# Reading an antibody interface on an XRE family regulator

The surface this antibody Fv covers, on a transcriptional regulator of the XRE family, consists of a helical face, a neighbouring strand and the C-terminal tail. It mixes hydrophobic side chains, charged groups and exposed backbone.

Target sequence: MEKINNNLTSWDDHLDNKYGKQGTTTREKYEQEFEAFKIGVLIQEARKKQHLTQEQLAEKVGTTKNYISRIENNASDIRLSTLMRIISEGLGGHLKLSVDI

Starting Fv: VH: QVQLVQSGAEVKKPGSSVKVSCKASGGTLYFYRISWVRQAPGQGLEWMGWILRLRDRTNYAQKFQGRVIITADESSNTAYMELNSLKSEDTAVYYCAKGRGVYYIEYPGDEDPIRPIWGQGTMVTVSS VL: DIVLTQTPLSLPVSLGDQASISCRSSQSVVDSDGNNDLHWYLQKPGQSPKLLIYKVSNRLSGVPDRFSGSGSGTDFTLKISRVEAEDLGVYFCSQEGRGGRLTFGAGTKLELK

Predicted starting complex, target first:
Amino acid sequence: MEKINNNLTSWDDHLDNKYGKQGTTTREKYEQEFEAFKIGVLIQEARKKQHLTQEQLAEKVGTTKNYISRIENNASDIRLSTLMRIISEGLGGHLKLSVDI
Amino acid sequence: QVQLVQSGAEVKKPGSSVKVSCKASGGTLYFYRISWVRQAPGQGLEWMGWILRLRDRTNYAQKFQGRVIITADESSNTAYMELNSLKSEDTAVYYCAKGRGVYYIEYPGDEDPIRPIWGQGTMVTVSS
Amino acid sequence: DIVLTQTPLSLPVSLGDQASISCRSSQSVVDSDGNNDLHWYLQKPGQSPKLLIYKVSNRLSGVPDRFSGSGSGTDFTLKISRVEAEDLGVYFCSQEGRGGRLTFGAGTKLELK
């Protein structure tokens, strides 16, 4: 128990120091950007697993390569409906969330 | 498919530390709980803890609290388990294992998201 | 934490026999979705554990249909209808509890008489 304290520079402590505590305007904006980043990484890895280029994925969902690239790198404003369409129509899958709590 | 490759066997003296690596290929560790499980010779499986980089969380078994440190480096896609203050009873094969992802895309007939992947194991021998 | 108790700890058989292995949990293993989160692994000498059956009765692809799992709540059984040489090894039940904590039974060694 006590020995763990020497090794805990947790992500939460880092975020508090850099962006402020949870509930502040600055911290809420960071949390939204972080979740968008996670979604972009998920889409990129799934696209690569299906052996698709960004252009091929864009064609399947009726959008542009530039839009796919933007989502994969920074998807802070993607609508859920658009995300579900990319996953189902472009990648042929279904998004799952494995909640543990 | 994701594969997990662990560092080689180690021989350690009592009181020292060991740090075992677990490198993933074929997919990022970011979305998965990476667990560490050990097995002493002729014994059962003993869970030590896990790390989940997605939420920057670790969880340790009570038995190892204070002695084990589990970390991960996203840039090298490698998880690590460090066990301190080694004793002879820490002699075991140490495994890393990837469980089901917290977020994942399910494809019809694809068992990859639910199939656990285990590293090949790392023998750590603690003897004087 | 949940304790998984396997019986027997050693199960000597002849090839072609039916084998039956029990796993009893100290508490219900039903998760929030209503699934029994109880799994079966086989470990052969010198190898990592290999998942055979997940969530009580679901065989992974490539696992022969002579393996079957059953049970609910706290009592679970793995059956092998006709033991073959490649089935020999140590069988573990496992479950994932709250906080992603893993629990394993002590193992059942399936071995030739």

Binder residues are marked VH or VL and numbered sequentially along each chain; unmarked residues belong to the target. At the start, VH CDR-H3 pairs its backbone with the strand at His94, Lys96 and Ser98, while CDR-H1 rests against a helix.

Every structure and outcome here comes from computer prediction, with nothing measured. Each mutant is compared with the parent, meaning the best design so far.

## 1. VH tyrosine 107 to isoleucine

VH Tyr107 lies against Gln50, Leu91, Gly92 and Gly93. What happens when a smaller, branched side chain replaces the ring?

Result: The mutant is predicted to bind far better and becomes the parent. VH Ile107 only grazes those residues and Ala46, while VH Ile105 gains contact with Ile43 and VH Thr28 loses its packing against Glu45. Removing the ring may let the loop settle more comfortably.

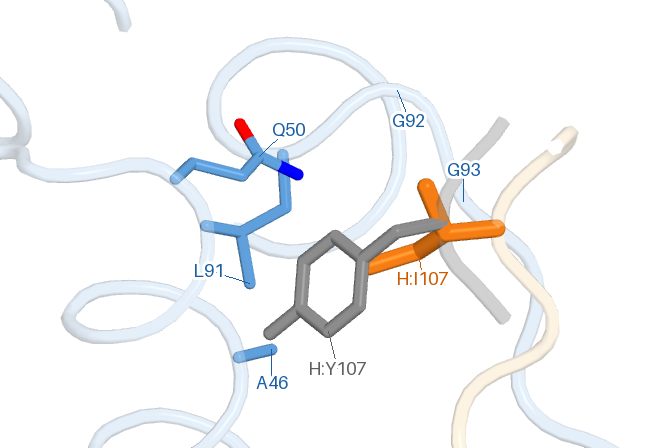
VH tyrosine 107 to isoleucine near Ala46, Gln50 and Leu91, with the old binder laid onto the new pose (old side chain gray, new orange, target blue). The close-ups each come from a single predicted structure, whose polar contacts are dashed; the text follows the consensus of the predictions, so the two can differ.

## 2. VH aspartate 110 to tyrosine

VH Asp110 forms a salt bridge with Lys49. Can an aromatic ring do the job of a charge?

Result: This swap ranks lower, so the parent stays. The tyrosine leans on Lys49 and Gln50, but VH Asp112 also loses its bridge to Lys49, and VH Phe31 parts from Leu42. Added packing apparently cannot replace the short acid's pairing.

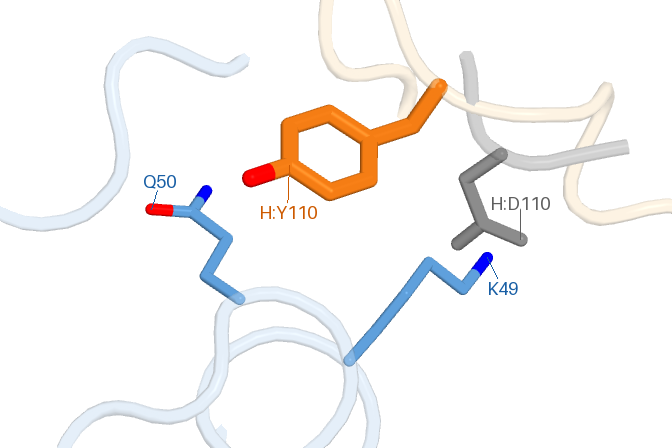
VH tyrosine replacing aspartate 110, beside Lys49 and Gln50.

## 3. VH tyrosine 103 to serine

VH Tyr103 nestles among Phe34, Phe37, Ile39, Leu42, Leu95 and Leu97. How does a small polar residue fare there?

Result: Predicted binding is far worse, and the swap is dropped. The mutant cannot be placed reliably on the target. Serine probably leaves this hydrophobic pocket unfilled.

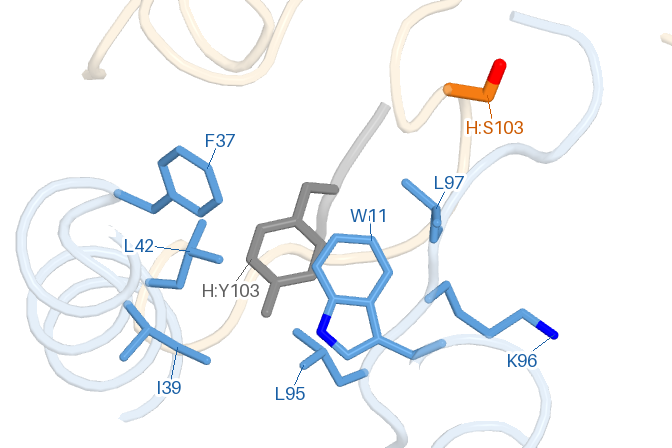
VH tyrosine 103 to serine, laid onto the earlier pose among Phe37, Leu42, Leu95 and Leu97.

## 4. VL asparagine 36 to threonine

VL Asn36, in CDR-L1, makes no consistent contact with the target. Does its identity matter?

Result: The mutant ranks higher and takes over as parent. The threonine also stays clear of the target, but VL Asp33 gains a hydrogen bond to Ser98, and VH Glu106 gains hydrogen bonding and packing with His94. The effect looks indirect, perhaps through loop positioning.

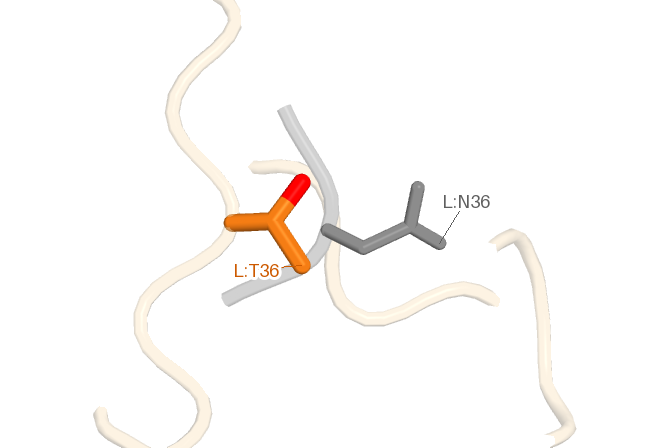
VL asparagine 36 to threonine, with the old binder laid onto the new pose and no target residue near enough to draw.

## 5. VH tyrosine 103 to leucine

In the current parent, VH Tyr103 hydrogen-bonds to Glu35 and touches Leu42, Leu95 and Leu97. What does a purely aliphatic side chain do here?

Result: Leucine is predicted to bind better and is carried forward. It gives up the hydrogen bond, keeps the leucine contacts and adds Phe37. Together with the serine mutant, this suggests that the pocket needs hydrophobic bulk but neither a ring nor a hydroxyl.

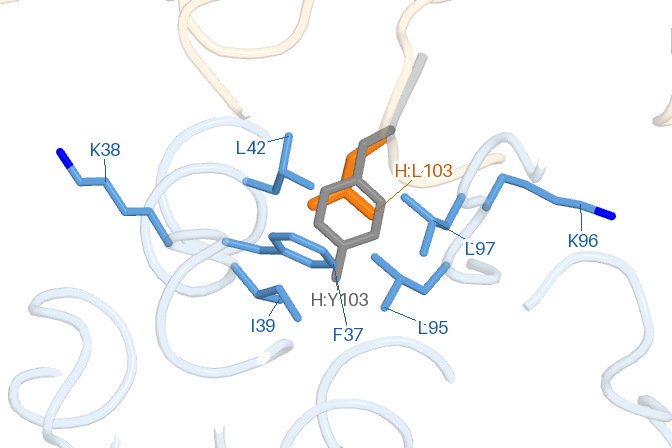
VH tyrosine 103 to leucine, surrounded by Phe37, Leu42, Leu95 and Leu97.

## 6. VH arginine 33 to tyrosine

VH Arg33, in CDR-H1, hydrogen-bonds to the backbone of Asp100. Can tyrosine stand in?

Result: The mutant ranks lower and is set aside. Tyrosine finds no lasting contact, and VL Asp33 loses its packing and hydrogen bond with Val99. The long, positive arginine may be better suited to holding the acidic tail.

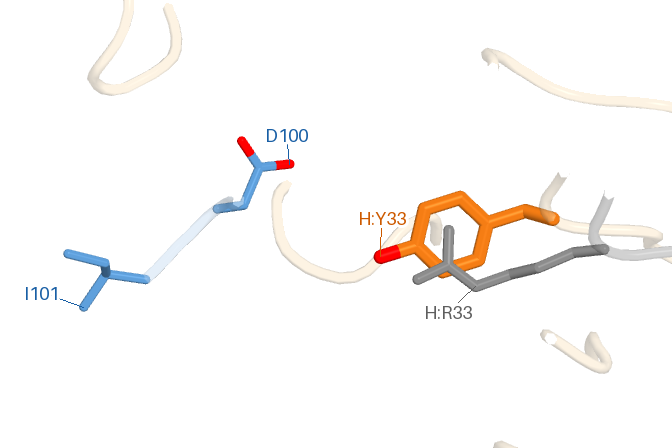
VH arginine 33 to tyrosine, near Asp100 and Ile101.

## 7. VL serine 32 to phenylalanine

VL Ser32 just brushes Val99. What comes of putting a large ring beside the tail?

Result: Predicted binding is about the same, and the parent is retained. The phenylalanine rests on Asp100, a charged partner that probably offers a hydrophobic ring little.

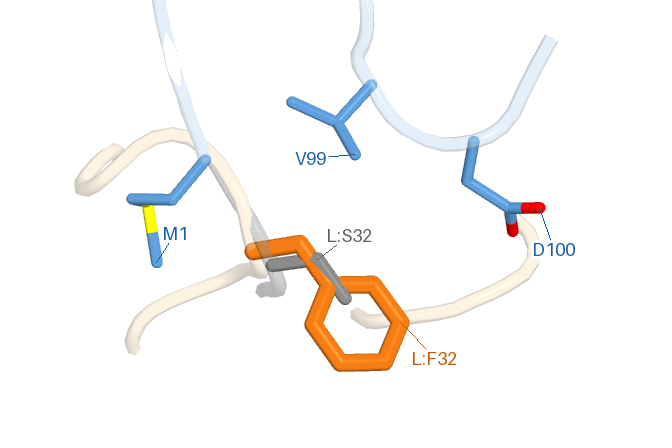
VL serine 32 to phenylalanine, with Met1, Val99 and Asp100.

## 8. VH threonine 28 to isoleucine

VH Thr28 hydrogen-bonds through its backbone to Glu45. How does a more hydrophobic residue compare?

Result: The two rank about level, so threonine stays. Isoleucine contacts Val41, while the bond to Glu45 disappears. The gain and loss may simply cancel.

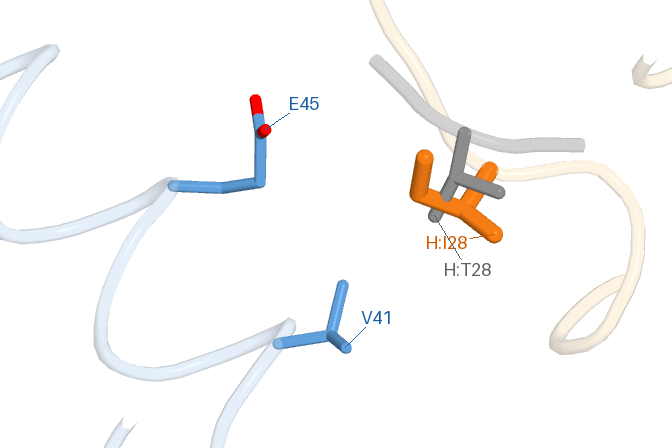
VH threonine 28 to isoleucine, beside Val41 and Glu45.

## 9. VH glycine 27 to serine

VH Gly27 scarcely reaches Glu45. What does adding a hydroxyl do?

Result: The ranking hardly moves, and the swap is not kept. Serine hydrogen-bonds to Glu45, while VH Arg33 loses its bond to the Asp100 backbone. A bond at the interface rim may be worth little, since water competes for it.

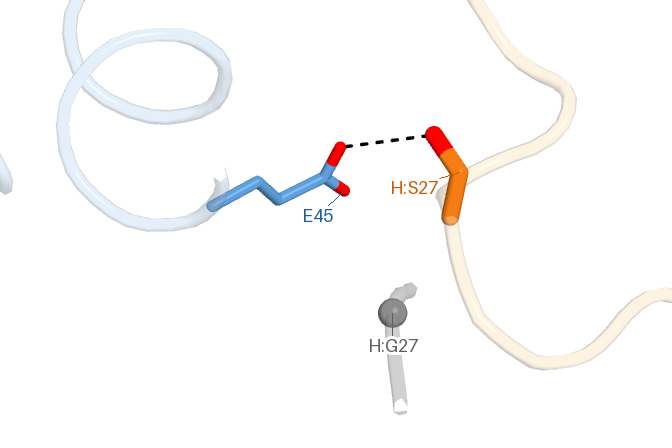
VH glycine 27 to serine, next to Glu45.

## 10. VH aspartate 110 to methionine

VH Asp110 still pairs with Lys49. Is a flexible, uncharged side chain an alternative?

Result: This mutant is predicted to bind far worse and is discarded. Methionine lies along Lys49, but the VH Asp112 salt bridge goes, as does the hydrogen bond from VL Asp33 to the Val99 backbone. As with tyrosine, nonpolar contact seems a poor trade for the ion pair.

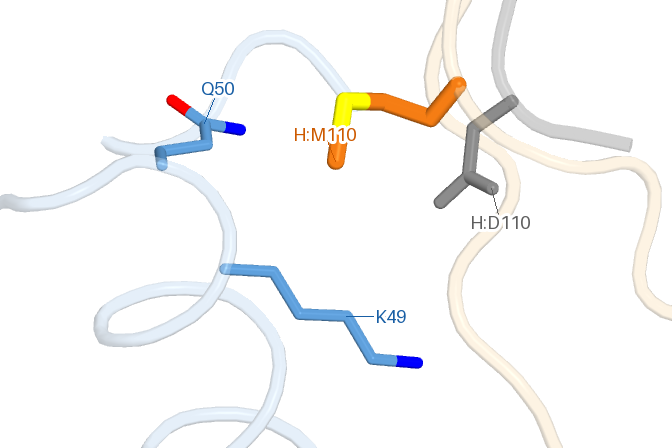
VH aspartate 110 to methionine near Lys49 and Gln50, with the old binder laid onto the new pose.

## 11. VH aspartate 110 to glutamate

Glutamate carries the same charge that VH Asp110 offers Lys49, on a chain one carbon longer. Are they interchangeable?

Result: Glutamate ranks far lower, leaving aspartate in place. It only skims Lys49 and Gln50, and VH Asp112 again loses its salt bridge. Charge alone is evidently insufficient; aspartate's length may set up the local geometry for its neighbour too.

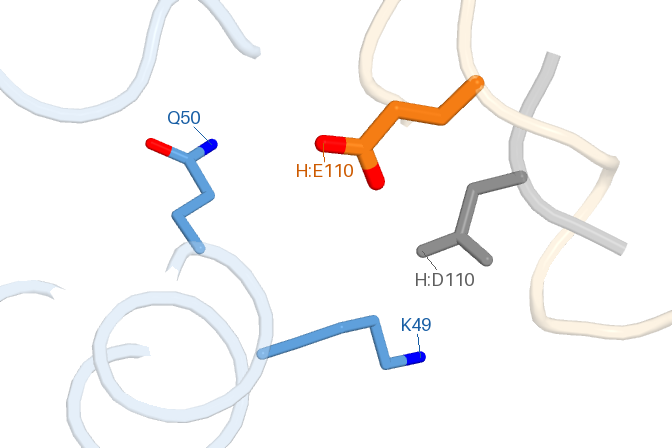
VH aspartate 110 to glutamate, beside Lys49 and Gln50.

## 12. VH glycine 27 to arginine

VH Gly27 sits at the edge of Glu45's reach. How does a long, positive side chain behave there?

Result: Predicted binding is essentially unchanged, and the parent stands. Arginine lies against Glu45 but approaches the like-charged Lys49, and VH Arg55 loses contact with Phe37. Attraction and repulsion may offset each other.

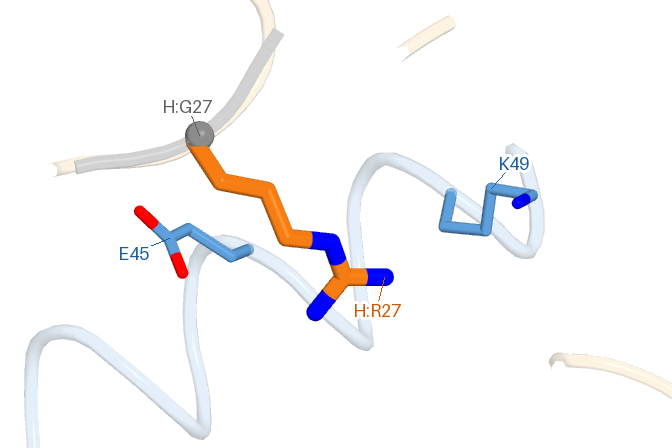
VH glycine 27 to arginine, with Glu45 and Lys49.

## 13. VH isoleucine 107 to proline

VH Ile107 lightly touches Ala46, Gln50, Leu91, Gly92 and Gly93. What if the compact, rigid proline takes its place?

Result: The mutant ranks far lower and is rejected. No dependable bound arrangement emerges. Proline restricts the backbone and lacks an amide hydrogen, so it may distort the loop right after VH Glu106, which pairs with His94.

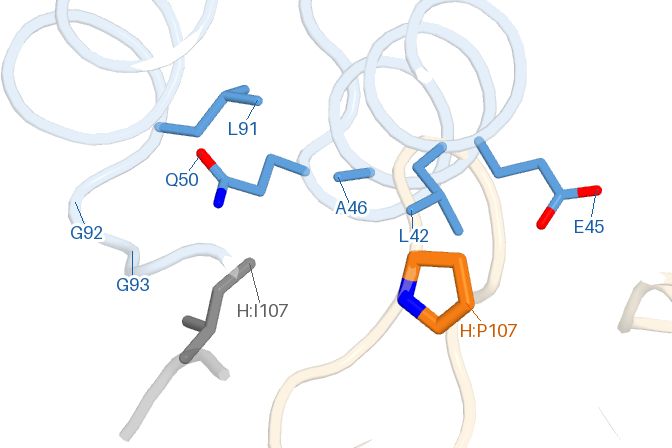
VH isoleucine 107 to proline, laid onto the earlier pose near Ala46, Gln50 and Leu91.

## 14. VH aspartate 112 to glutamate

VH Asp112 also forms a salt bridge with Lys49. Does length matter at this position?

Result: The mutant ranks about the same, and aspartate is kept. Glutamate preserves the bridge, suggesting more geometric freedom here than at VH position 110.

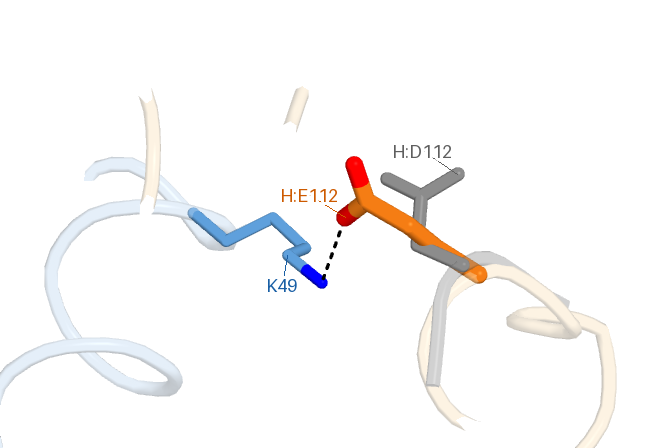
VH aspartate 112 to glutamate, facing Lys49.

## 15. VH isoleucine 107 to phenylalanine

VH Ile107 makes only light contact around Ala46, Gln50 and Leu91. How does a ring without tyrosine's hydroxyl fit?

Result: Phenylalanine is predicted to bind far worse, so isoleucine remains. The ring presses more closely on those residues and on Gly92 and Gly93. Since both aromatics trail isoleucine, ring bulk is the likely problem, and more contact need not mean a better fit.

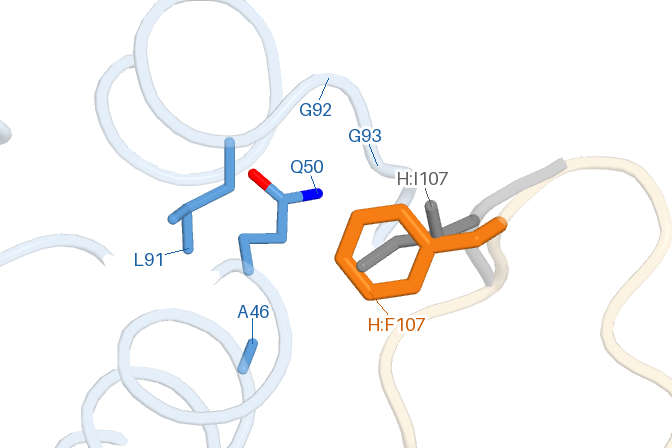
VH isoleucine 107 to phenylalanine, against Ala46, Gln50, Leu91, Gly92 and Gly93.

## 16. VH glycine 27 to asparagine

VH Gly27 has only a glancing contact with Glu45. What does an amide side chain change?

Result: There is no appreciable shift in rank, and the swap is not adopted. Asparagine likewise stays at the fringe of Glu45. This position appears tolerant of varied side chains.

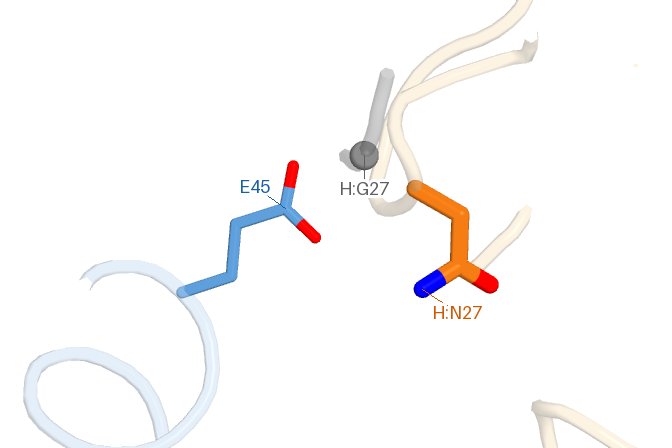
VH glycine 27 to asparagine, near Glu45.

## What this target wants from a binder

The best design is the mutant from trial 5, carrying VH Ile107, VL Thr36 and VH Leu103. It ranks far higher than the start, and its interface is predicted with confidence.

Final Fv: VH: QVQLVQSGAEVKKPGSSVKVSCKASGGTLYFYRISWVRQAPGQGLEWMGWILRLRDRTNYAQKFQGRVIITADESSNTAYMELNSLKSEDTAVYYCAKGRGVLYIEIPGDEDPIRPIWGQGTMVTVSS VL: DIVLTQTPLSLPVSLGDQASISCRSSQSVVDSDGNTDLHWYLQKPGQSPKLLIYKVSNRLSGVPDRFSGSGSGTDFTLKISRVEAEDLGVYFCSQEGRGGRLTFGAGTKLELK

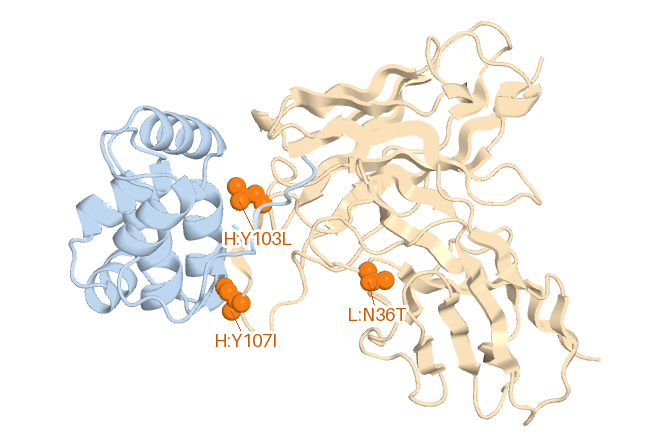
The final complex, with the target pale blue, the binder pale orange and the side chains that differ from the start as orange spheres.

The predictions favor a CDR-H3 that pairs with the target strand through the backbones of VH Val102, Tyr104 and Glu106. The intervening side chains provide hydrophobic anchors: VH Leu103 among Phe37, Leu42, Leu95 and Leu97, and VH Ile105, which was never varied, against Leu42, Ile43 and Ile87.

Around this core, they favor a branched aliphatic residue at VH 107, aspartate specifically at VH 110, and either acid at VH 112 to meet Lys49. Near the tail, arginine is preferred to tyrosine at VH 33, and threonine at VL 36 seems to help indirectly. The swaps tried at VH 27, VH 28 and VL 32 make little difference.

The predictions argue against a small polar residue at VH 103, an aromatic ring or proline at VH 107, and lengthening or neutralizing the acid at VH 110.